Student: I'm studying a nanobody against a DNA-binding response regulator from Chloroflexota. Which surface of the target does the binder cover? These are the sequences.
Target: MTPALNVVIVDDEPTLAVVMRMLILQEWPHAEVSLFTSPDDLQTGLLEVPAESVVLMDRRLGGMDSYSAIAELLGSRPDLRVVMLSASLGPEEVASARAAGAVAAYEKPGGINAWHQLFAAVMSSAVDA
Starting binder: QVQLQESGGGLVQAGGSLRLSCAASGRTDSILLIAWFRQTPGKEREFVAAILLKPDLTLYADSVKGRLTISRGNAKNTVSLQMNVLKPDDTAVYYCAAYSIDRRRVIDYWGQGTQVTVSS

Predicted complex (target, then binder):
Amino acid sequence: MTPALNVVIVDDEPTLAVVMRMLILQEWPHAEVSLFTSPDDLQTGLLEVPAESVVLMDRRLGGMDSYSAIAELLGSRPDLRVVMLSASLGPEEVASARAAGAVAAYEKPGGINAWHQLFAAVMSSAVDA
Amino acid sequence: QVQLQESGGGLVQAGGSLRLSCAASGRTDSILLIAWFRQTPGKEREFVAAILLKPDLTLYADSVKGRLTISRGNAKNTVSLQMNVLKPDDTAVYYCAAYSIDRRRVIDYWGQGTQVTVSS
């Protein structure tokens, strides 16, 4: 039996989140994908988040960096695997994400093939943990 | 509660053109994007193209870029897929899909599909 794959997307751009889900389901058609629009929205629905879910967390949510939200989430749910996504990403952002507890950080790509490559990397990282 | 109806499929020789149409009806004001997929027997559905309804942005699979064009149709809630320079590899059932969000879930709506057959 194949283990269930549960993905949580936290992004305040709902159309992009739908695109990401569409692309994820092309490679992992049995994945369950949930969308949250903010860290507060995620906290409100946290009981609905399955154990060991992969969380794709946007760096900028509601005009704030998500580093403290990542740390808070992992403090209450250390079973979750958080990957940060950002429109732009430098070494300081990667270091800050990892310091907050994210297992990886990636820059949001501009094309379909690059999105598939990003999701393959994300799912490989989640499985290896 | 969205219904999708594809049209425009058929038989065409290699190098020819077809125009597929997808008409959405029902609660269409919540649709965030419309996409085309295609499927050959025994294989998984393959993404072809998508159009985001706000903003008006298009996405294409690499295999079809430059030959297929997704656009809004002349009628409201209609999306077209213009297919040029068709190849036998383009033979498939083409499905349109629409996506909306209800609370934290994405809701998928699918048409019944239209057959495109490209003869060599």

Tutor: Mostly a greasy helical face. The target offers Pro14, Thr15, Val18, Val19 and Met22, with Ile112 from another helix alongside. Near them are Leu35 and Phe36, and charged Arg21, Asp41 and Glu48. The binder meets this with leucines in CDR1 and CDR2, Phe37 and Phe47 from its framework, and a CDR3 that mixes greasy and charged residues. Numbering simply runs along each chain. Everything said here about structure or binding is computed, not measured, so real binding remains unknown.

Student: Take a first variant with three mutations: leucine 52 to isoleucine and proline 55 to leucine in CDR2, and arginine 104 to glutamate in CDR3. Does it gain or lose affinity for the target?

Tutor: It is predicted to lose affinity, so the starting design stays the baseline. Arg104 pairs with the target's Asp41 and Glu48, and its backbone bonds with Leu35. Glu104 keeps only a backbone hydrogen bond, now to Thr37, as the pose shifts. Ile52 just grazes Val19, and residue 55 has no steady contact either way. Swapping a positive charge for a negative one near two acids probably hurts, but the three mutations aren't separated.

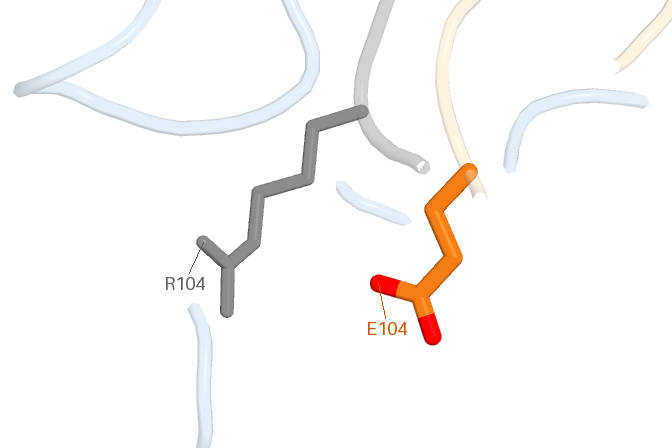
Arginine 104 to glutamate, with the old side chain gray, the new one orange and the old binder laid onto the new pose; no target residue is close enough to be drawn. In every panel, a dashed line is a polar contact in that particular model; some don't hold up in repeat predictions, and the text doesn't count them.

Student: Would leucine 33 to alanine, in CDR1, tighten or loosen the grip on the target?

Tutor: Tighten it, by a large predicted margin, and the variant becomes the baseline. Leu33 sits against the target's Val18, while Ala33 only grazes it. The gain therefore appears elsewhere: the pose shifts, Phe37 moves from Met22 to Leu25, and Arg45 and Glu46 reach His30, Arg45 through its backbone. Phe47 gives up Met22 and Ile112. Perhaps the smaller side chain lets the binder settle differently.

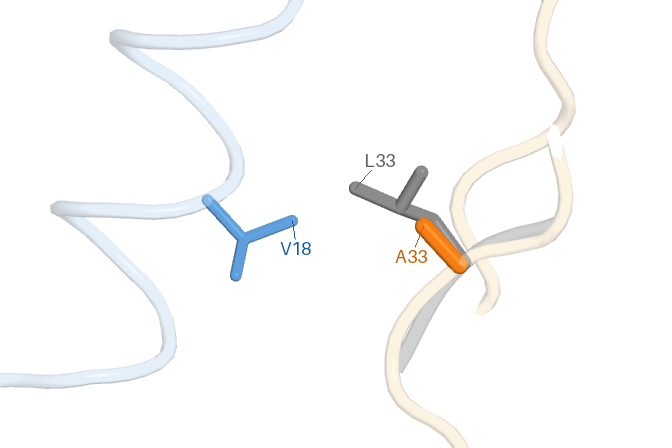
Leucine 33 to alanine beside the target's Val18, with the old binder laid onto the new pose.

Student: Is the tyrosine 99 to glutamate version, changed in CDR3, a better binder than the baseline?

Tutor: No, the two are predicted to be on par, and the baseline stays. Tyr99 lies against the target's Val18, Arg21 and Met22. Glu99 touches the same three and adds a salt bridge with Arg21. The likely reading is that the new charge pairing makes up for the lost aromatic ring.

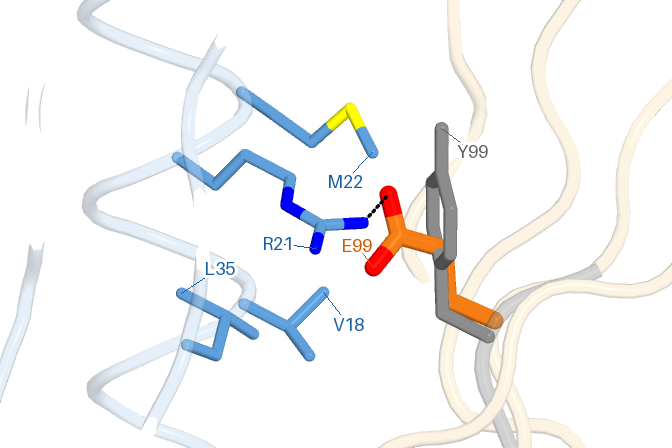
Tyrosine 99 to glutamate, with the target's Val18, Arg21, Met22 and Leu35.

Student: If the baseline acquires leucine 32 to serine, in CDR1, which way would binding move?

Tutor: Sharply downward, according to the prediction, so the mutation is not kept. Leu32 nestles against the target's Pro14 and Val18. Ser32 only brushes Thr15 and Val18, and the pose shifts, losing the contacts with His30. A small polar side chain is probably a poor substitute for leucine on such a greasy patch.

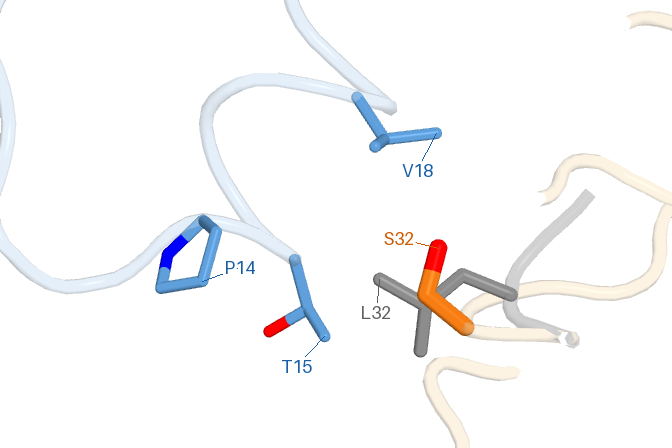
Leucine 32 to serine, with the target's Pro14, Thr15 and Val18.

Student: What about aspartate 29 to serine in CDR1 together with proline 55 to leucine in CDR2? How do they affect the bound state?

Tutor: It is strongly destabilised in the prediction, and the baseline stands. Residue 29 has no steady contact before or after. Pro55 merely grazes Val19, whereas Leu55 rests on the target's Glu13. The pose shifts again: Phe47 regains Met22 and Ile112, but the His30 contacts go. These changes don't show which mutation is responsible, or fully explain so large a loss.

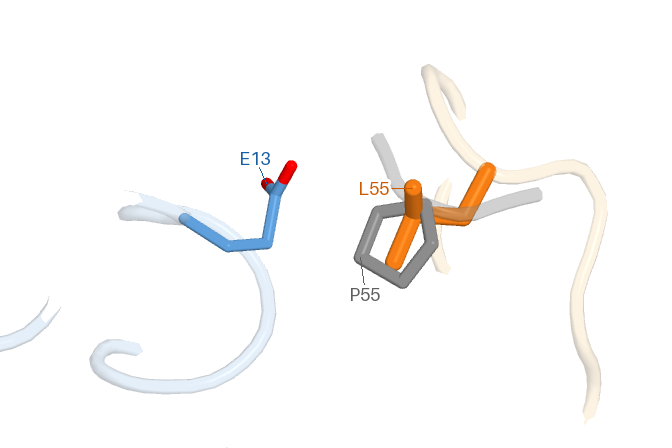
Proline 55 to leucine near the target's Glu13, with the old binder laid onto the new pose.

Student: Next, leucine 32 to glycine in CDR1, alanine 50 to proline in CDR2 and arginine 105 to proline in CDR3, all together. Is affinity gained or lost?

Tutor: Lost, and heavily, in the prediction; nothing is carried forward. In the baseline, Leu32 covers Pro14 and Val18, Ala50 sits on Met22, and Arg105 skims Thr37 and Asp41. The variant's modelled pose is too uncertain to read new contacts from. Glycine removes a greasy side chain and proline restricts the backbone, so any of the three could contribute.

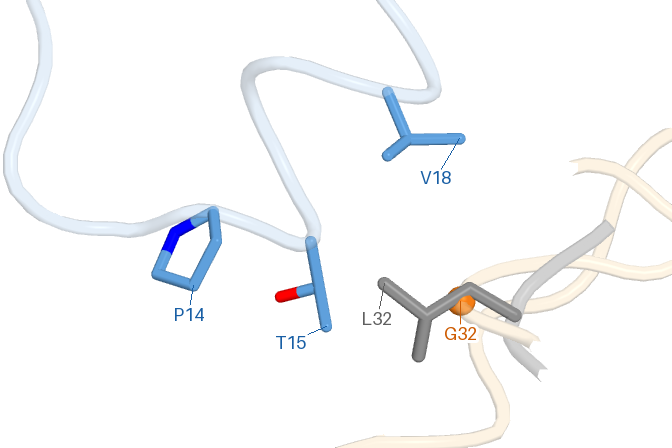
Leucine 32 to glycine, with the target's Pro14, Thr15 and Val18.

Student: Would leucine 52 to isoleucine in CDR2, with isoleucine 101 to tyrosine and valine 106 to isoleucine in CDR3, tighten or loosen the grip?

Tutor: Tighten it, the prediction says, by a clear margin. All three mutations join the baseline. Ile52 keeps Val19 but gives up Met22, and Tyr101 stays on Pro14 as Ile101 did. Ile106 holds Pro14, Val18 and Leu35 and adds Thr37. The slightly larger greasy side chain at 106 may help, though the gain belongs to the trio.

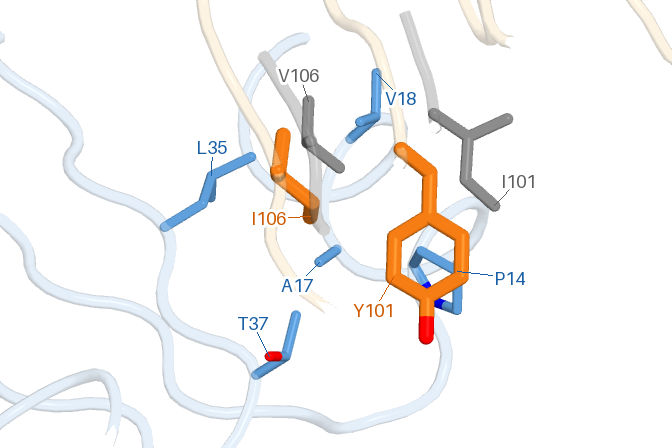
Valine 106 to isoleucine and isoleucine 101 to tyrosine, with the target's Pro14, Ala17, Val18, Leu35 and Thr37.

Student: Is the alanine 50 to tryptophan version, changed in CDR2, a better binder than this baseline?

Tutor: No, it is predicted to be a far poorer one, and alanine stays. Ala50 sits on the target's Met22; Trp50 touches Met22 and Val19. Yet the pose shifts, and Phe37 loses Leu25 while Arg45 and Glu46 lose His30. The likely problem is bulk: tryptophan seems too large for this spot.

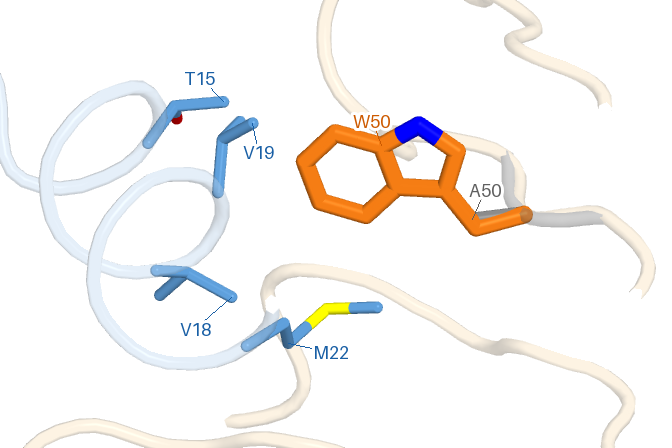
Alanine 50 to tryptophan, with the target's Thr15, Val18, Val19 and Met22 and the old binder laid onto the new pose.

Student: Suppose the baseline takes alanine 35 to glycine at the edge of CDR1, alanine 50 to aspartate in CDR2 and tyrosine 101 to proline in CDR3. Which direction does binding move?

Tutor: Steeply downward in the prediction, so the baseline is unchanged. Gly35 loses a faint touch on Met22, Pro101 loses Pro14, and Asp50 still sits on Met22. Arg104 gains Asp41 and Arg105 gains Phe36, evidently without rescuing the variant. A charged aspartate against greasy Met22 is a plausible culprit, but the three are not isolated.

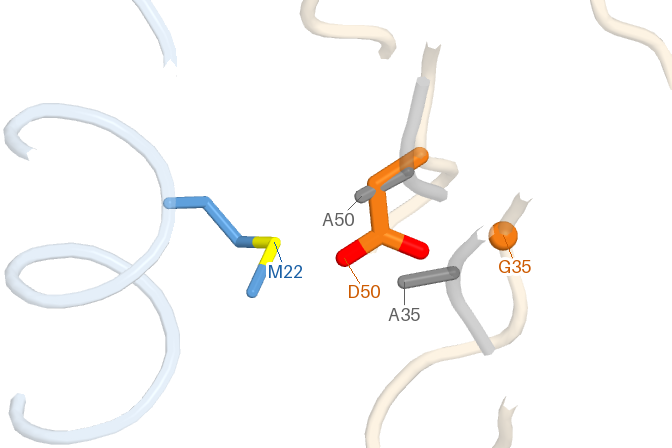
Alanine 50 to aspartate and alanine 35 to glycine, with the target's Met22.

Student: How does pairing tyrosine 99 to glutamate with arginine 104 to serine, both in CDR3, affect the bound state?

Tutor: It is essentially unaltered in the prediction, and the baseline stays. Glu99 again keeps Val18, Arg21 and Met22 and adds its salt bridge with Arg21. Residue 104 bonds to the target's Thr37 through its backbone, and Ser104 still does. That bond doesn't rely on the arginine side chain, which may be why the swap is tolerated.

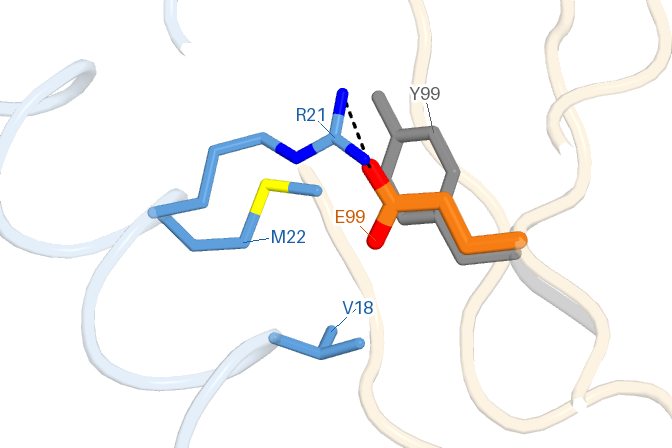
Tyrosine 99 to glutamate, with the target's Val18, Arg21 and Met22.

Student: Now three in CDR2: isoleucine 52 to glutamine, lysine 54 to arginine and leucine 57 to valine. Does the variant gain or lose affinity?

Tutor: It is predicted to lose a great deal, and none are kept. Gln52 trades Val19 for Thr15, Arg54 grazes Thr15 just as Lys54 does, and Val57 loses Ile112. The pose shifts and the His30 contacts vanish. Putting polar glutamine where isoleucine met valine probably costs something, but the share of each mutation is unknown.

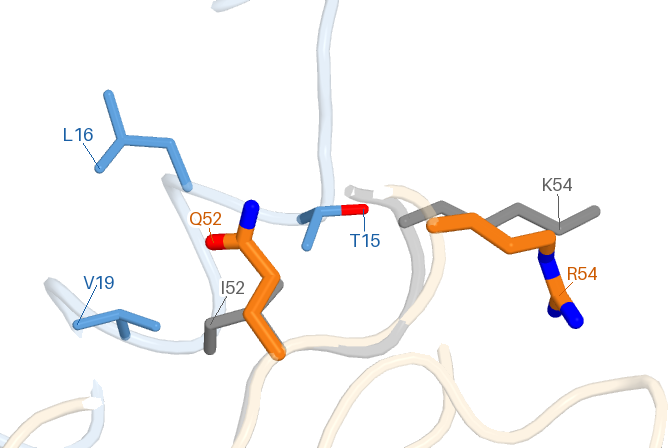
Isoleucine 52 to glutamine and lysine 54 to arginine, with the target's Thr15, Leu16 and Val19 and the old binder laid onto the new pose.

Student: Would leucine 59 to valine, also in CDR2, tighten or loosen the grip?

Tutor: Neither, by the prediction, so leucine stays. Leu59 lies on the target's Met22 and Leu23; Val59 keeps Met22 and swaps Leu23 for Gln26. Leu57 picks up Val19, while Tyr60 loses a backbone hydrogen bond to Gln26. Both side chains are greasy, which probably explains the small effect.

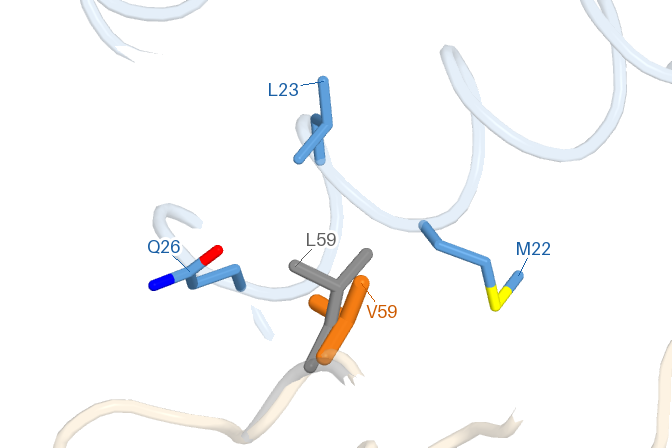
Leucine 59 to valine, with the target's Met22, Leu23 and Gln26.

Student: Is the version with lysine 54 to serine and proline 55 to leucine, neighbours in CDR2, a better binder than the baseline?

Tutor: Yes, it is predicted to be clearly better, and both mutations are carried forward. Ser54 grazes Thr15 much as Lys54 does. Pro55 has no steady contact, whereas Leu55 lies on Thr15. That added greasy contact may account for the gain, though the pair is untested separately on this baseline.

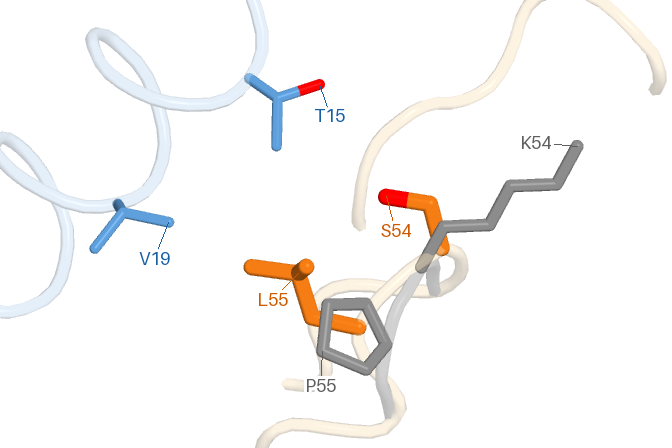
Proline 55 to leucine and lysine 54 to serine, with the target's Thr15 and Val19.

Student: If the baseline acquires isoleucine 52 to arginine, in CDR2, where does binding go?

Tutor: Far downward, in the prediction, so isoleucine remains. Ile52 rests on the target's Val19. The variant yields no pose reliable enough to show what Arg52 touches. A positive charge is probably unwelcome where a greasy side chain meets valine.

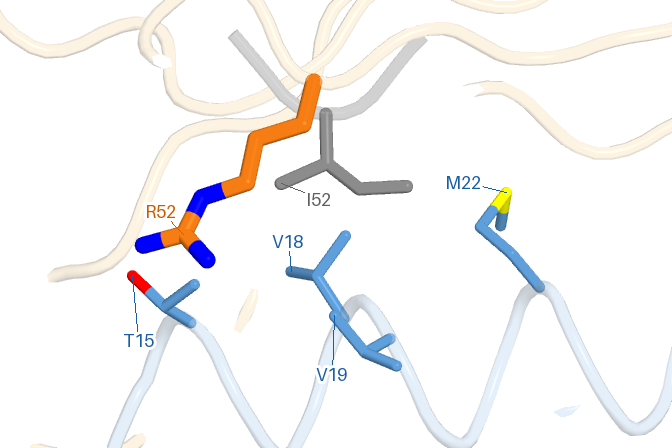
Isoleucine 52 to arginine, laid onto the baseline's pose, with the target's Thr15, Val18, Val19 and Met22.

Student: And tyrosine 99 to lysine, in CDR3? What happens to the bound state?

Tutor: It is strongly destabilised in the prediction, and tyrosine stays. Tyr99 touches Val18, Arg21 and Met22, but the variant's pose is too unsure to give Lys99 any contacts. Lysine would bring a positive charge towards the target's Arg21, so repulsion is a likely reason. That fits glutamate being tolerated here.

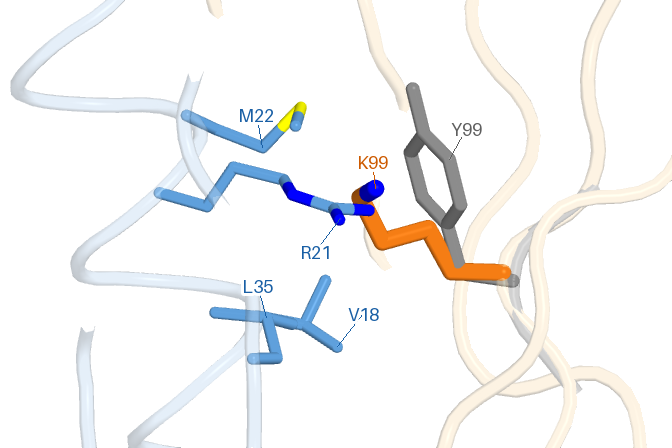
Tyrosine 99 to lysine, laid onto the baseline's pose, with the target's Val18, Arg21, Met22 and Leu35.

Student: Does arginine 104 to threonine, in CDR3, gain or lose affinity?

Tutor: Neither; predicted affinity is about the same, and the baseline is kept. Thr104 retains the backbone hydrogen bond to the target's Thr37. As with serine, the side chain seems to matter little while that bond survives.

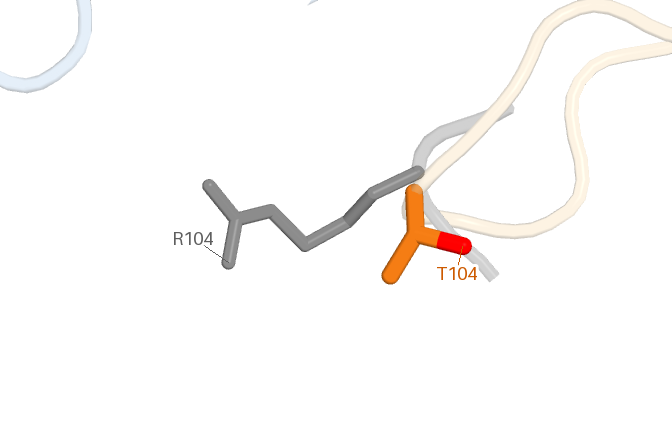
Arginine 104 to threonine; no target residue is close enough to be drawn.

Student: Would leucine 55 to phenylalanine and leucine 57 to glutamine in CDR2, with tyrosine 101 to valine in CDR3, tighten or loosen the grip?

Tutor: Loosen it greatly, the prediction says, so all three are dropped. Oddly, every partner is kept: Phe55 on Thr15, Gln57 on Ile112, Val101 on Pro14. The contacts don't explain the loss. Polar glutamine against greasy Ile112 is one suspect, no more.

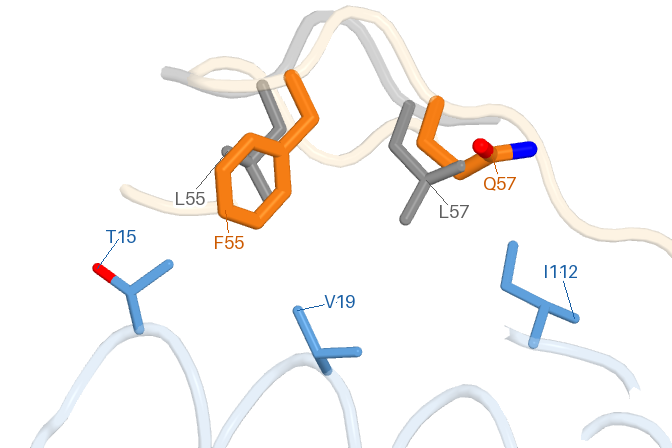
Leucine 55 to phenylalanine and leucine 57 to glutamine, with the target's Thr15, Val19 and Ile112.

Student: Is a version with tyrosine 101 to aspartate, arginine 103 to glycine and aspartate 108 to glutamate, all in CDR3, a better binder than the baseline?

Tutor: No, it is predicted to be a poorer one, and the baseline holds. Asp101 still meets Pro14, residue 103 has no steady contact either way, and Glu108 keeps the salt bridge with the target's Arg21. Tyr99 gains a hydrogen bond to Arg21, but Leu32 loses Val18. Trading an aromatic ring for a charge beside proline may hurt, though the mutations came together.

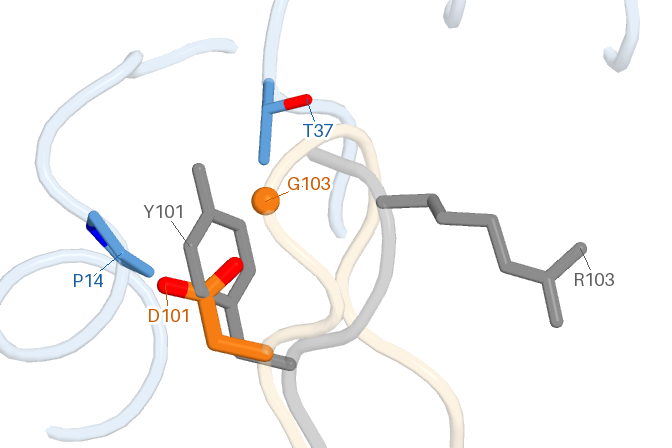
Tyrosine 101 to aspartate and arginine 103 to glycine, with the target's Pro14 and Thr37.

Student: So which design is the overall best?

Tutor: The one carrying alanine 33, isoleucine 52, serine 54, leucine 55, tyrosine 101 and isoleucine 106. It is predicted to bind far better than the starting design, with a confidently modelled interface.
Final binder: QVQLQESGGGLVQAGGSLRLSCAASGRTDSILAIAWFRQTPGKEREFVAAIILSLDLTLYADSVKGRLTISRGNAKNTVSLQMNVLKPDDTAVYYCAAYSYDRRRIIDYWGQGTQVTVSS

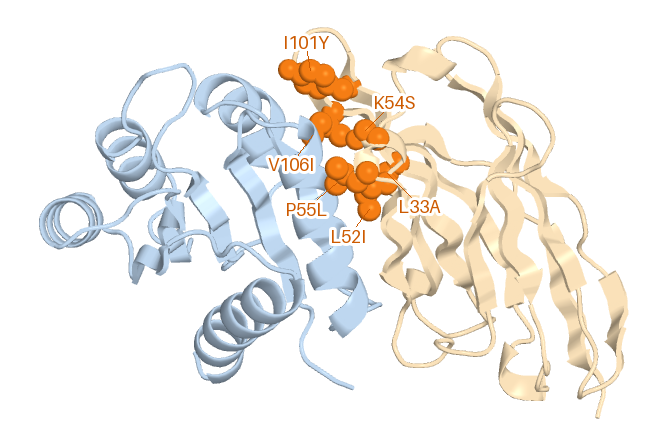
The whole final complex, with the target pale blue, the binder pale orange and the side chains that differ from the start shown as orange spheres.

Student: What does this target want from a binder, then?

Tutor: The predictions favor greasy side chains over the helical face. Leucine at 32 suits Pro14 and Val18, and serine there fails by itself. Isoleucine at 52 suits Val19, where arginine fails by itself. Position 59 accepts leucine or valine. Keep 33 and 50 small: alanine helps at 33, and tryptophan at 50 is costly.

Charge matters around the target's Arg21. Position 99 takes tyrosine or glutamate but not lysine, and an acid at 108 keeps a salt bridge. At 104, the backbone bond to Thr37 survives serine or threonine; glutamate appeared only in a losing trio, in an earlier pose.

Other lessons are less certain. Isoleucine 106 and tyrosine 101 arrived in a winning group, and replacements at 101 lost only in company. Leucine 55 won beside serine 54 but sat in two losing groups before that. Leucine 57 covers Ile112, and both its replacements came in losing groups. Above all, avoid putting polar or charged side chains on the greasy patch, and check that Phe37, Arg45 and Glu46 keep their places near Leu25 and His30, since several poor variants lose them.